Q: The target is a Tsi6 domain-containing protein from Bacteroidota, possibly a single domain of it, with this sequence: MNYKEVNTKKEYNNLLNELSIESKILAVKYPEISIYKSIYNQIGDIQSMIHNNIKLSENDIYKKYSIGAIAVKNFDCEKDIFGRKLQDLFGALFEYWNMPES

The starting minibinder is: SKEKVLKLLYIIREILEEKLKSANKELAKDIRRYLRILEQFIKKYEKDPNFFDEDGGGGGDDEDDEIYFVMRFAIYLIKRLLEKSKESKKN

Structure prediction before any mutation:
Amino acid sequence: MNYKEVNTKKEYNNLLNELSIESKILAVKYPEISIYKSIYNQIGDIQSMIHNNIKLSENDIYKKYSIGAIAVKNFDCEKDIFGRKLQDLFGALFEYWNMPES
Amino acid sequence: SKEKVLKLLYIIREILEEKLKSANKELAKDIRRYLRILEQFIKKYEKDPNFFDEDGGGGGDDEDDEIYFVMRFAIYLIKRLLEKSKESKKN
């Protein structure tokens, strides 16, 4: 009974808020592990992009973010829900503007 | 070892792309998400294989470490596809 992938804008923004809190906690607890701060900053950037209605091309999304690659390298996503959430966040970003509100 | 990692990643990508051709709309949505994650990893790795070594290259044997996480990711994707395909067939 595992994490369910997001399918609405409301679910996506809830996931952003969840991961913002979780990555901030990890960045404070493990300041020597740079990926947590990187994840926190990228989540904030995504939130800002959505708030400002900035619709990046697919190529610009790949260039601007690294969350998907970070998740693959650094987390065992079968066992680690945080890593699974990061993968879903990145994979679903490309569909955000076309998602139903709720 | 870079070539081995990339060849494995390309094989996974081909498998996902082939599965996408026969997938219904619900499964295709999931496969596209997996392909986006894989594609970001490929792009970063092609450009700089050391992109992911921010913690000072704590891995002892770089070849085994690189193959390990790619295999872990491949196994995860296959398990997710099997689960999603099973659910799709029940519909």
């Amino acid at each position: 009974m595992n994490y369910k992938e997001v399918n609405t804008k409301k679910e996506y923004n809830n996931l952003l808020n969840e991961l913002s809190i979780e990555s901030k906690i990890l960045a404070v607890k493990y300041p020597e592990i740079s990926i947590y701060k990187s994840i926190y900053n990228q989540i904030g950037d995504i939130q800002s992009m959505i708030h400002n209605n900035i619709k990046l091309s697919e190529n610009d999304i790949y260039k601007k973010y690294s969350i998907g690659a970070i998740a693959v390298k650094n987390f065992d996503c079968e066992k680690d829900i945080f890593g699974r959430k990061l993968q879903d966040l990145f994979g679903a970003l490309f569909e955000y503007w076309n998602m139903p509100e709720s | 070892s870079k070539e081995k990692v990339l060849k494995l990643l390309y094989i996974i990508r081909e498998i996902l792309e082939e599965k996408l051709k026969s997938a219904n709309k619900e499964l295709a949505k999931d496969i596209r998400r997996y392909l986006r994650i894989l594609e970001q990893f490929i792009k970063k790795y092609e450009k700089d294989p050391n992109f992911f070594d921010e913690d000072g290259g704590g891995g002892g044997d770089d070849e085994d470490d690189e193959i390990y996480f790619v295999m872990r990711f491949a196994i995860y994707l296959i398990k997710r596809l099997l689960e999603k395909s099973k659910e799709s067939k029940k519909n």

A: All structures here are models, and every verdict on binding is a computed prediction rather than a measurement.

Q: What does the binder swap Q40A/K43V do?

A: Both sit on helix 2. Q40 packs against the target's Y62, S66 and F90 and hydrogen-bonds to its backbone at Y65, G68 and A69, while K43 leans on Y62. Predicted binding is reduced. A40 still touches Y62 and F90 but has no amide for those bonds, and V43 makes no lasting contact. The missing hydrogen bonds are a likely cause, though the swaps come together.

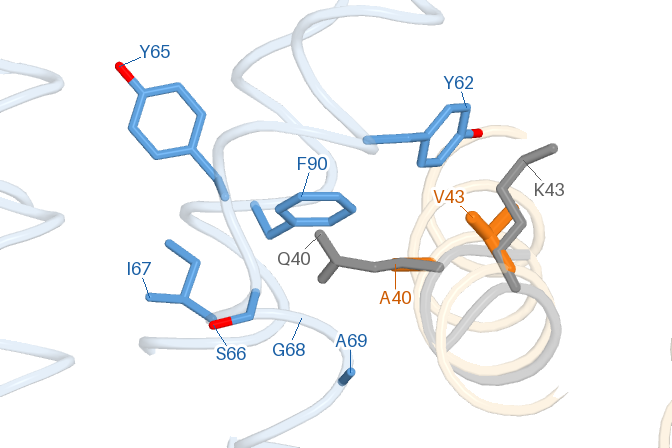
Q40A/K43V near target Y62, S66, G68 and F90, with old side chains gray, new ones orange and target residues blue. Only one of the repeated predictions is pictured each time, with dashes for its possible hydrogen bonds; the text counts only contacts that most of the models share.

Q: What about E39K/F73Y?

A: E39, on helix 2, rests against target Y62, and F73, on helix 3, against target V72. The pair is expected to reduce affinity sharply, and no reliable bound arrangement emerges. Either the reversed charge or a hydroxyl added at a nonpolar contact could be responsible.

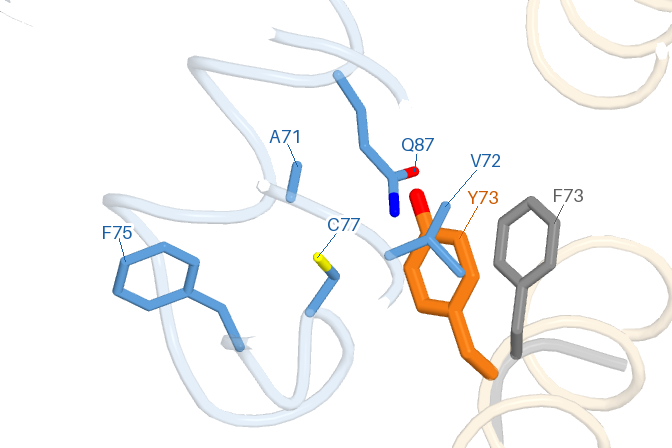
F73Y, overlaid on the parent's pose, with target V72, F75 and Q87.

Q: And I37R/F73L?

A: I37, on helix 2, packs against target G68 and Q87, and F73 meets target V72. Predicted binding falls steeply, with no trustworthy model of the complex. Arginine may be too long and charged for a spot so close to the target's backbone, and leucine may cover V72 less well.

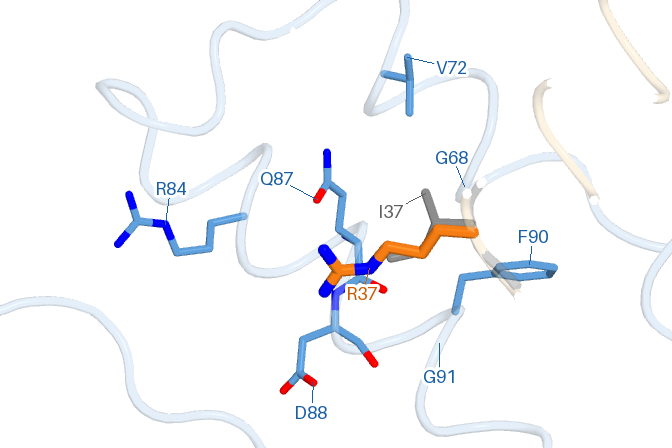
I37R, overlaid on the parent's pose, with target G68, Q87 and F90.

Q: How does R36F/E39R/Y76R fare?

A: R36, on helix 2, hydrogen-bonds to the target's G91 backbone, packs on F94 and forms a salt bridge with E95. E39 touches target Y62, and Y76, on helix 3, lies against target C77, E78 and R84. A large loss of affinity is predicted, and the binder's placement becomes uncertain. Phenylalanine cannot supply R36's polar bonds, and R76 could repel target R84, but no single swap can be blamed.

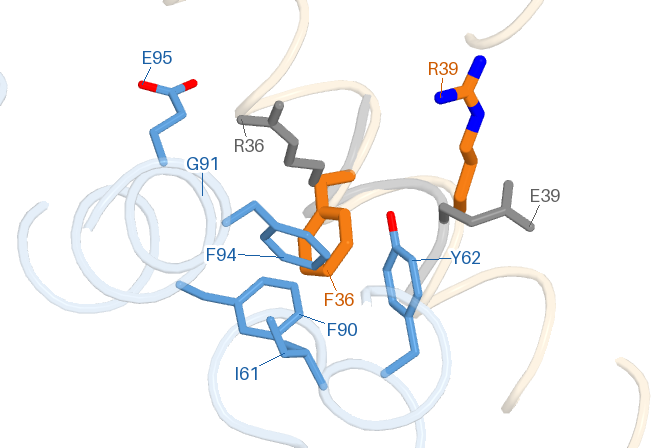
R36F/E39R, overlaid on the parent's pose, with target Y62, F94 and E95.

Q: What happens with K44R/F51I?

A: K44, on helix 2, packs on target S66 and A69, and F51, in the following loop, touches S66. Predicted binding is essentially unchanged, so the parent stays. R44 retains S66, while I51 has no persistent contact. This edge of the interface seems to have some give.

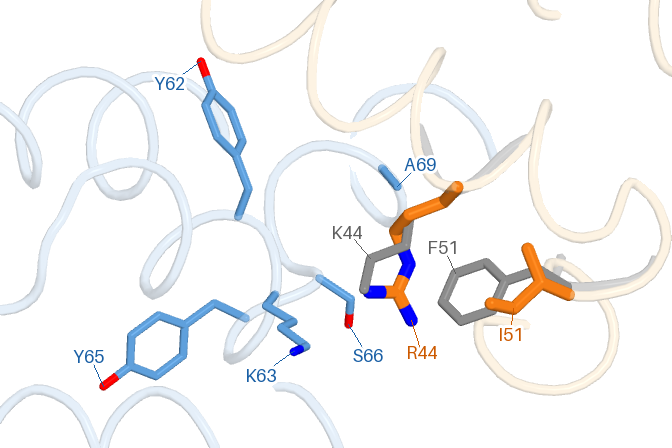
K44R/F51I with target Y62, S66 and A69.

Q: What comes of F41L/R72K?

A: F41, on helix 2, covers target A69 and V72. The binder's R72, on helix 3, hydrogen-bonds to the backbone of target V72, K73 and F75 and packs on D76. Predicted binding is greatly reduced, with no dependable pose. Lysine keeps the charge but lacks arginine's broad array of hydrogen-bond donors, which may matter here. The branched leucine could also fit poorly.

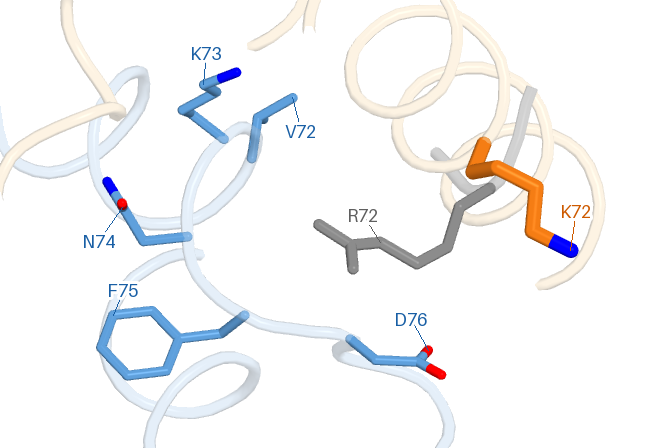
R72K, overlaid on the parent's pose, with target V72, K73, F75 and D76.

Q: And the loop swaps D53E/D55Y?

A: D53 only grazes target K73, and D55 brushes target E32, I33 and S34. The pair is expected to reduce affinity severely, and the complex cannot be modelled with confidence. Such faint contacts do not explain the result, though a change in loop shape might.

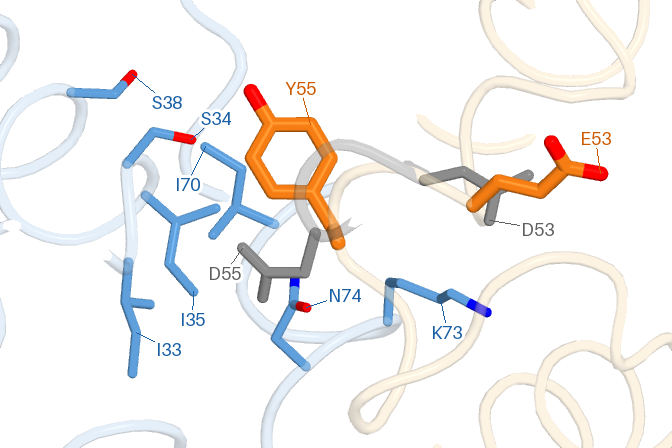
D55Y/D53E, overlaid on the parent's pose, with target I33, S34 and K73.

Q: What does K43H/D53K do?

A: K43 packs on target Y62, and D53 lies just within reach of target K73. Predicted binding is improved, and this becomes the parent. H43 now packs on target K63, while K53 has no stable contact. A mostly neutral histidine may sit beside K63 more comfortably than lysine does, but the round does not separate the swaps.

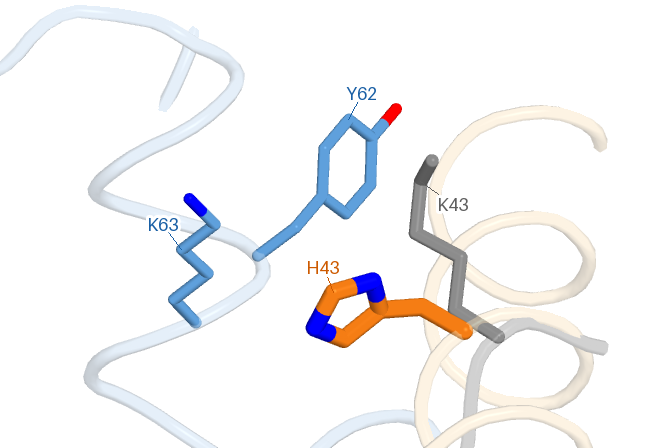
K43H with target Y62 and K63.

Q: On that parent, what about Q40R/K79M?

A: Q40 hydrogen-bonds to the target backbone at Y65, I67, G68 and A69, packed against Y62, S66 and F90. K79, on helix 3, forms a salt bridge with target E78. Predicted binding drops heavily, leaving no credible pose. Arginine probably overfills the glutamine's niche, and methionine cannot pair with the acid.

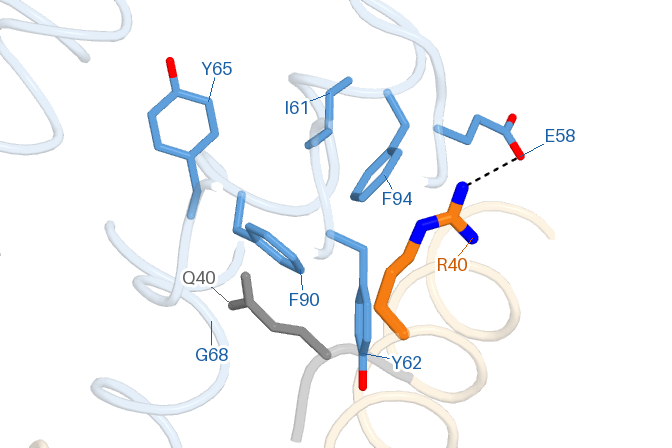
Q40R with target Y62, Y65, G68 and F90.

Q: How about R33Q/F52L?

A: R33, on helix 2, forms salt bridges with target D88 and E95, hydrogen-bonds to the V6 backbone and packs on G91 and A92. F52, in the loop, rests on target K73. A much weaker interaction is predicted. Q33 only skims the target, while L52 makes a backbone hydrogen bond to K73. Losing a long, positive side chain between the target's acids is the likeliest explanation.

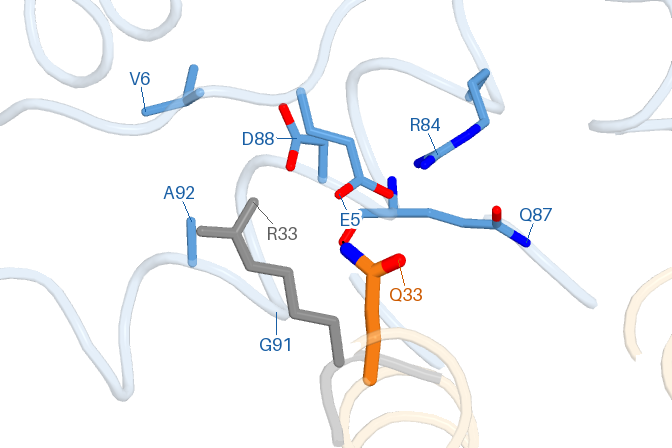
R33Q with target V6, D88, G91 and A92.

Q: What is the result of F41A/F51A/R80F?

A: F41 covers target A69 and V72, and F51 now contacts S66, A69 and I70. R80, on helix 3, pairs with target E5, though it also lies near the like-charged R84. Predicted binding is far lower, and no convincing complex forms in the model. The alanines remove much nonpolar surface and F80 gives up a salt bridge, so the losses may add up.

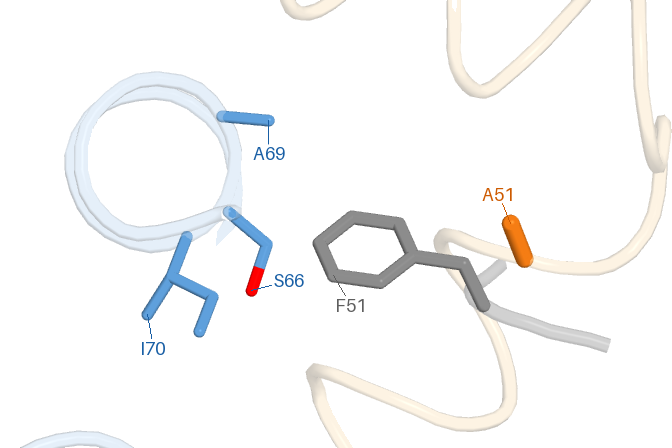
F51A with target S66, A69 and I70.

Q: And R33F/R72D/K79G?

A: On the target, R33 pairs with D88 and E95, R72 grips the backbone at V72, K73 and F75, and K79 pairs with E78. These swaps are expected to reduce affinity drastically, and the binding pose is unresolved. Each removes a positive charge facing acids or backbone oxygens. D72 may also repel target D76, and glycine may loosen helix 3.

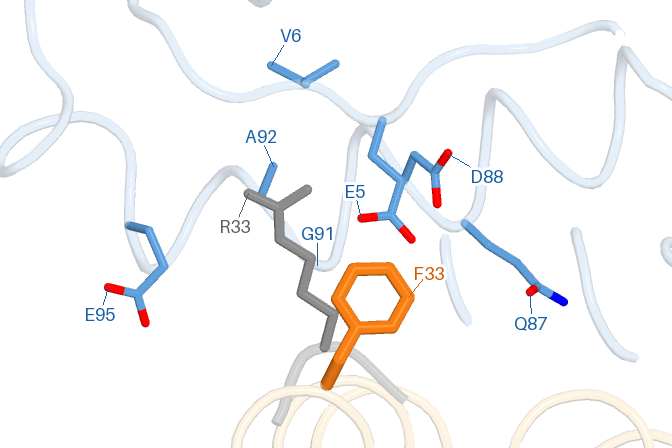
R33F with target V6, D88 and E95.

Q: What does K29R/I37V bring?

A: K29, on helix 2, hydrogen-bonds to target N7, and I37 packs on target G68 and Q87. The pair is expected to enhance affinity and becomes the parent. R29 and V37 keep the same partners, so the contacts do not explain the gain. Valine may simply fit more easily against G68, which would agree with the poor showing of the variant carrying I37R.

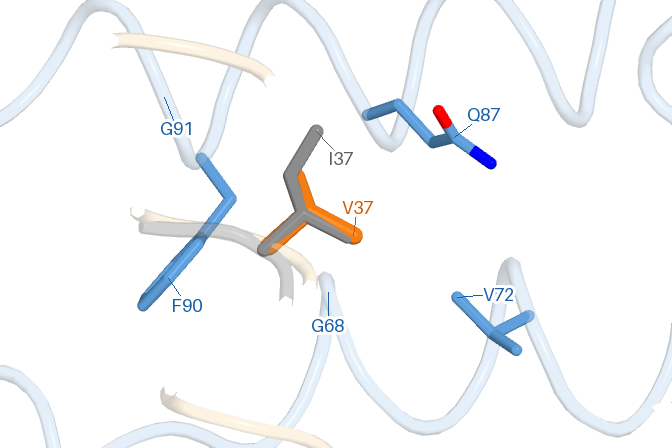
I37V with target G68, V72 and Q87.

Q: What happens with D30L/Q40L/Y76N?

A: D30, on helix 2, sits near the like-charged target E5. Q40 bonds to the target backbone at Y65 and I67 through A69, and Y76 now packs on target C77, E78 and Q87. Predicted binding is reduced, so the parent stands. L30 and N76 hardly reach the target. L40 packs into the glutamine's niche but cannot make its hydrogen bonds, suggesting that filling the space is not enough.

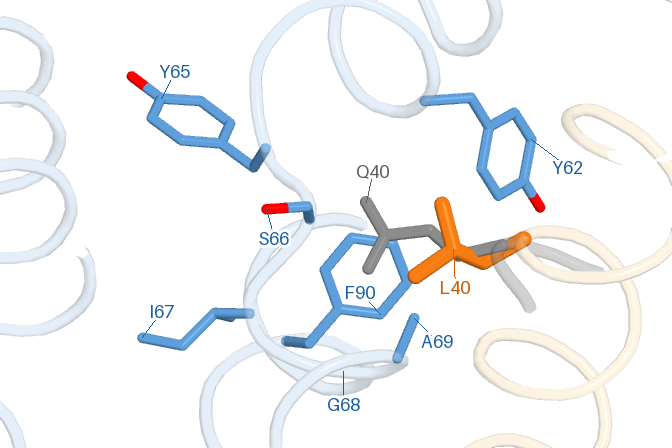
Q40L with target Y62, Y65, G68, A69 and F90.

Q: And D30L/F41M/Y76N, from the same parent?

A: D30 again faces target E5, F41 covers target A69 and V72, and Y76 lies on target C77, E78 and Q87. Here predicted binding is improved, and all three swaps carry forward. L30 packs on E5 without the charge repulsion, flexible M41 keeps A69 and V72, and N76 hydrogen-bonds to target D76 and packs on E78. The binder's R29 also gains a salt bridge with target E95. The previous round shares D30L/Y76N, so the difference lies in keeping Q40, adding M41, or both.

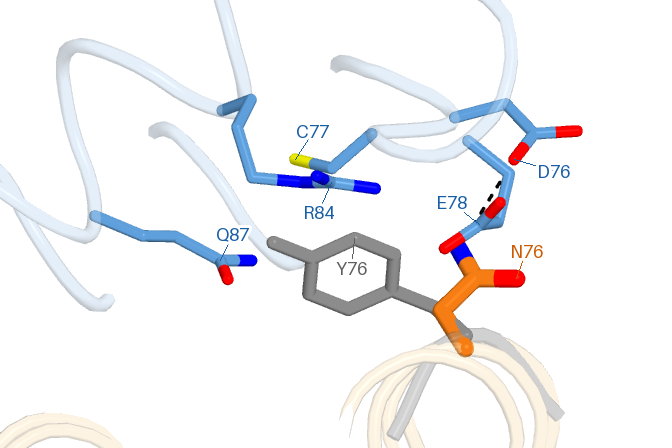
Y76N with target D76, C77, E78 and Q87.

Q: What about I11D/S88Q?

A: Neither I11, on the binder's helix 1, nor S88, on its helix 3, has a lasting contact with the target. Predicted binding stays about level, and the parent is kept. The new residues also stay clear of the target, which probably explains the lack of effect.

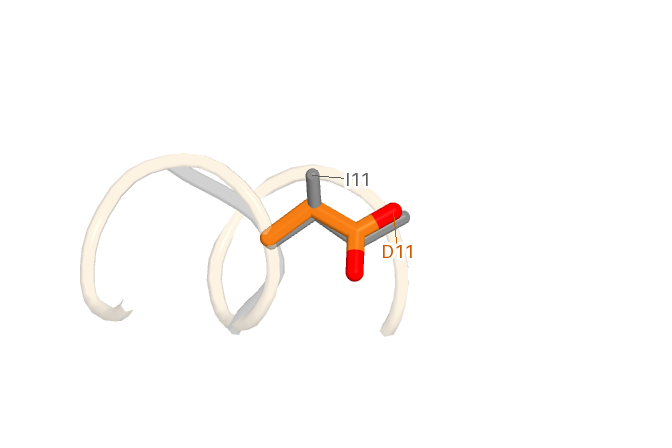
I11D, with no target residue close enough to be drawn.

Q: Which design comes out best overall?

A: The one carrying K29R/D30L/I37V/F41M/K43H/D53K/Y76N, which has a confidently modelled interface and far better predicted binding than the start. Its sequence is: SKEKVLKLLYIIREILEEKLKSANKELARLIRRYLRVLEQMIHKYEKDPNFFKEDGGGGGDDEDDEIYFVMRFAINLIKRLLEKSKESKKN

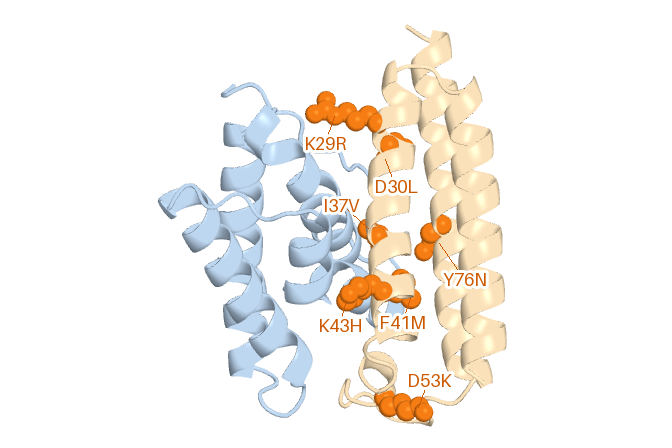
The whole final complex, with the target pale blue, the binder pale orange and side chains that differ from the start as orange spheres.

Q: What does this target want from a binder?

A: The predictions favor helices 2 and 3 presenting positive side chains to the target's acids: R33 to D88 and E95, R29 and R36 to E95, K79 to E78, and R80 and K84 to E5. They also favor polar groups that bond to exposed target backbone, especially Q40 at Y65, G68 and A69, and R72 at V72 and K73. Every variant replacing R33, R36, Q40 or R72 has lower predicted binding, although each includes other swaps.

Between these anchors, the models favor well-fitted nonpolar side chains: a small valine at binder position 37 against target G68, methionine at 41 over A69 and V72, and phenylalanine at 73 against V72. At the edges, the best design has uncharged leucine at 30 beside target E5, histidine at 43 by Y62 and K63, and asparagine at 76 bonding to D76.

The predictions argue against stripping the positive anchors, putting arginine at binder position 37 or 40, or trading Q40's hydrogen bonds for packing alone. They also suggest caution with reversing the charge of E39 and with reshaping the loop near D55, even where its contacts look faint.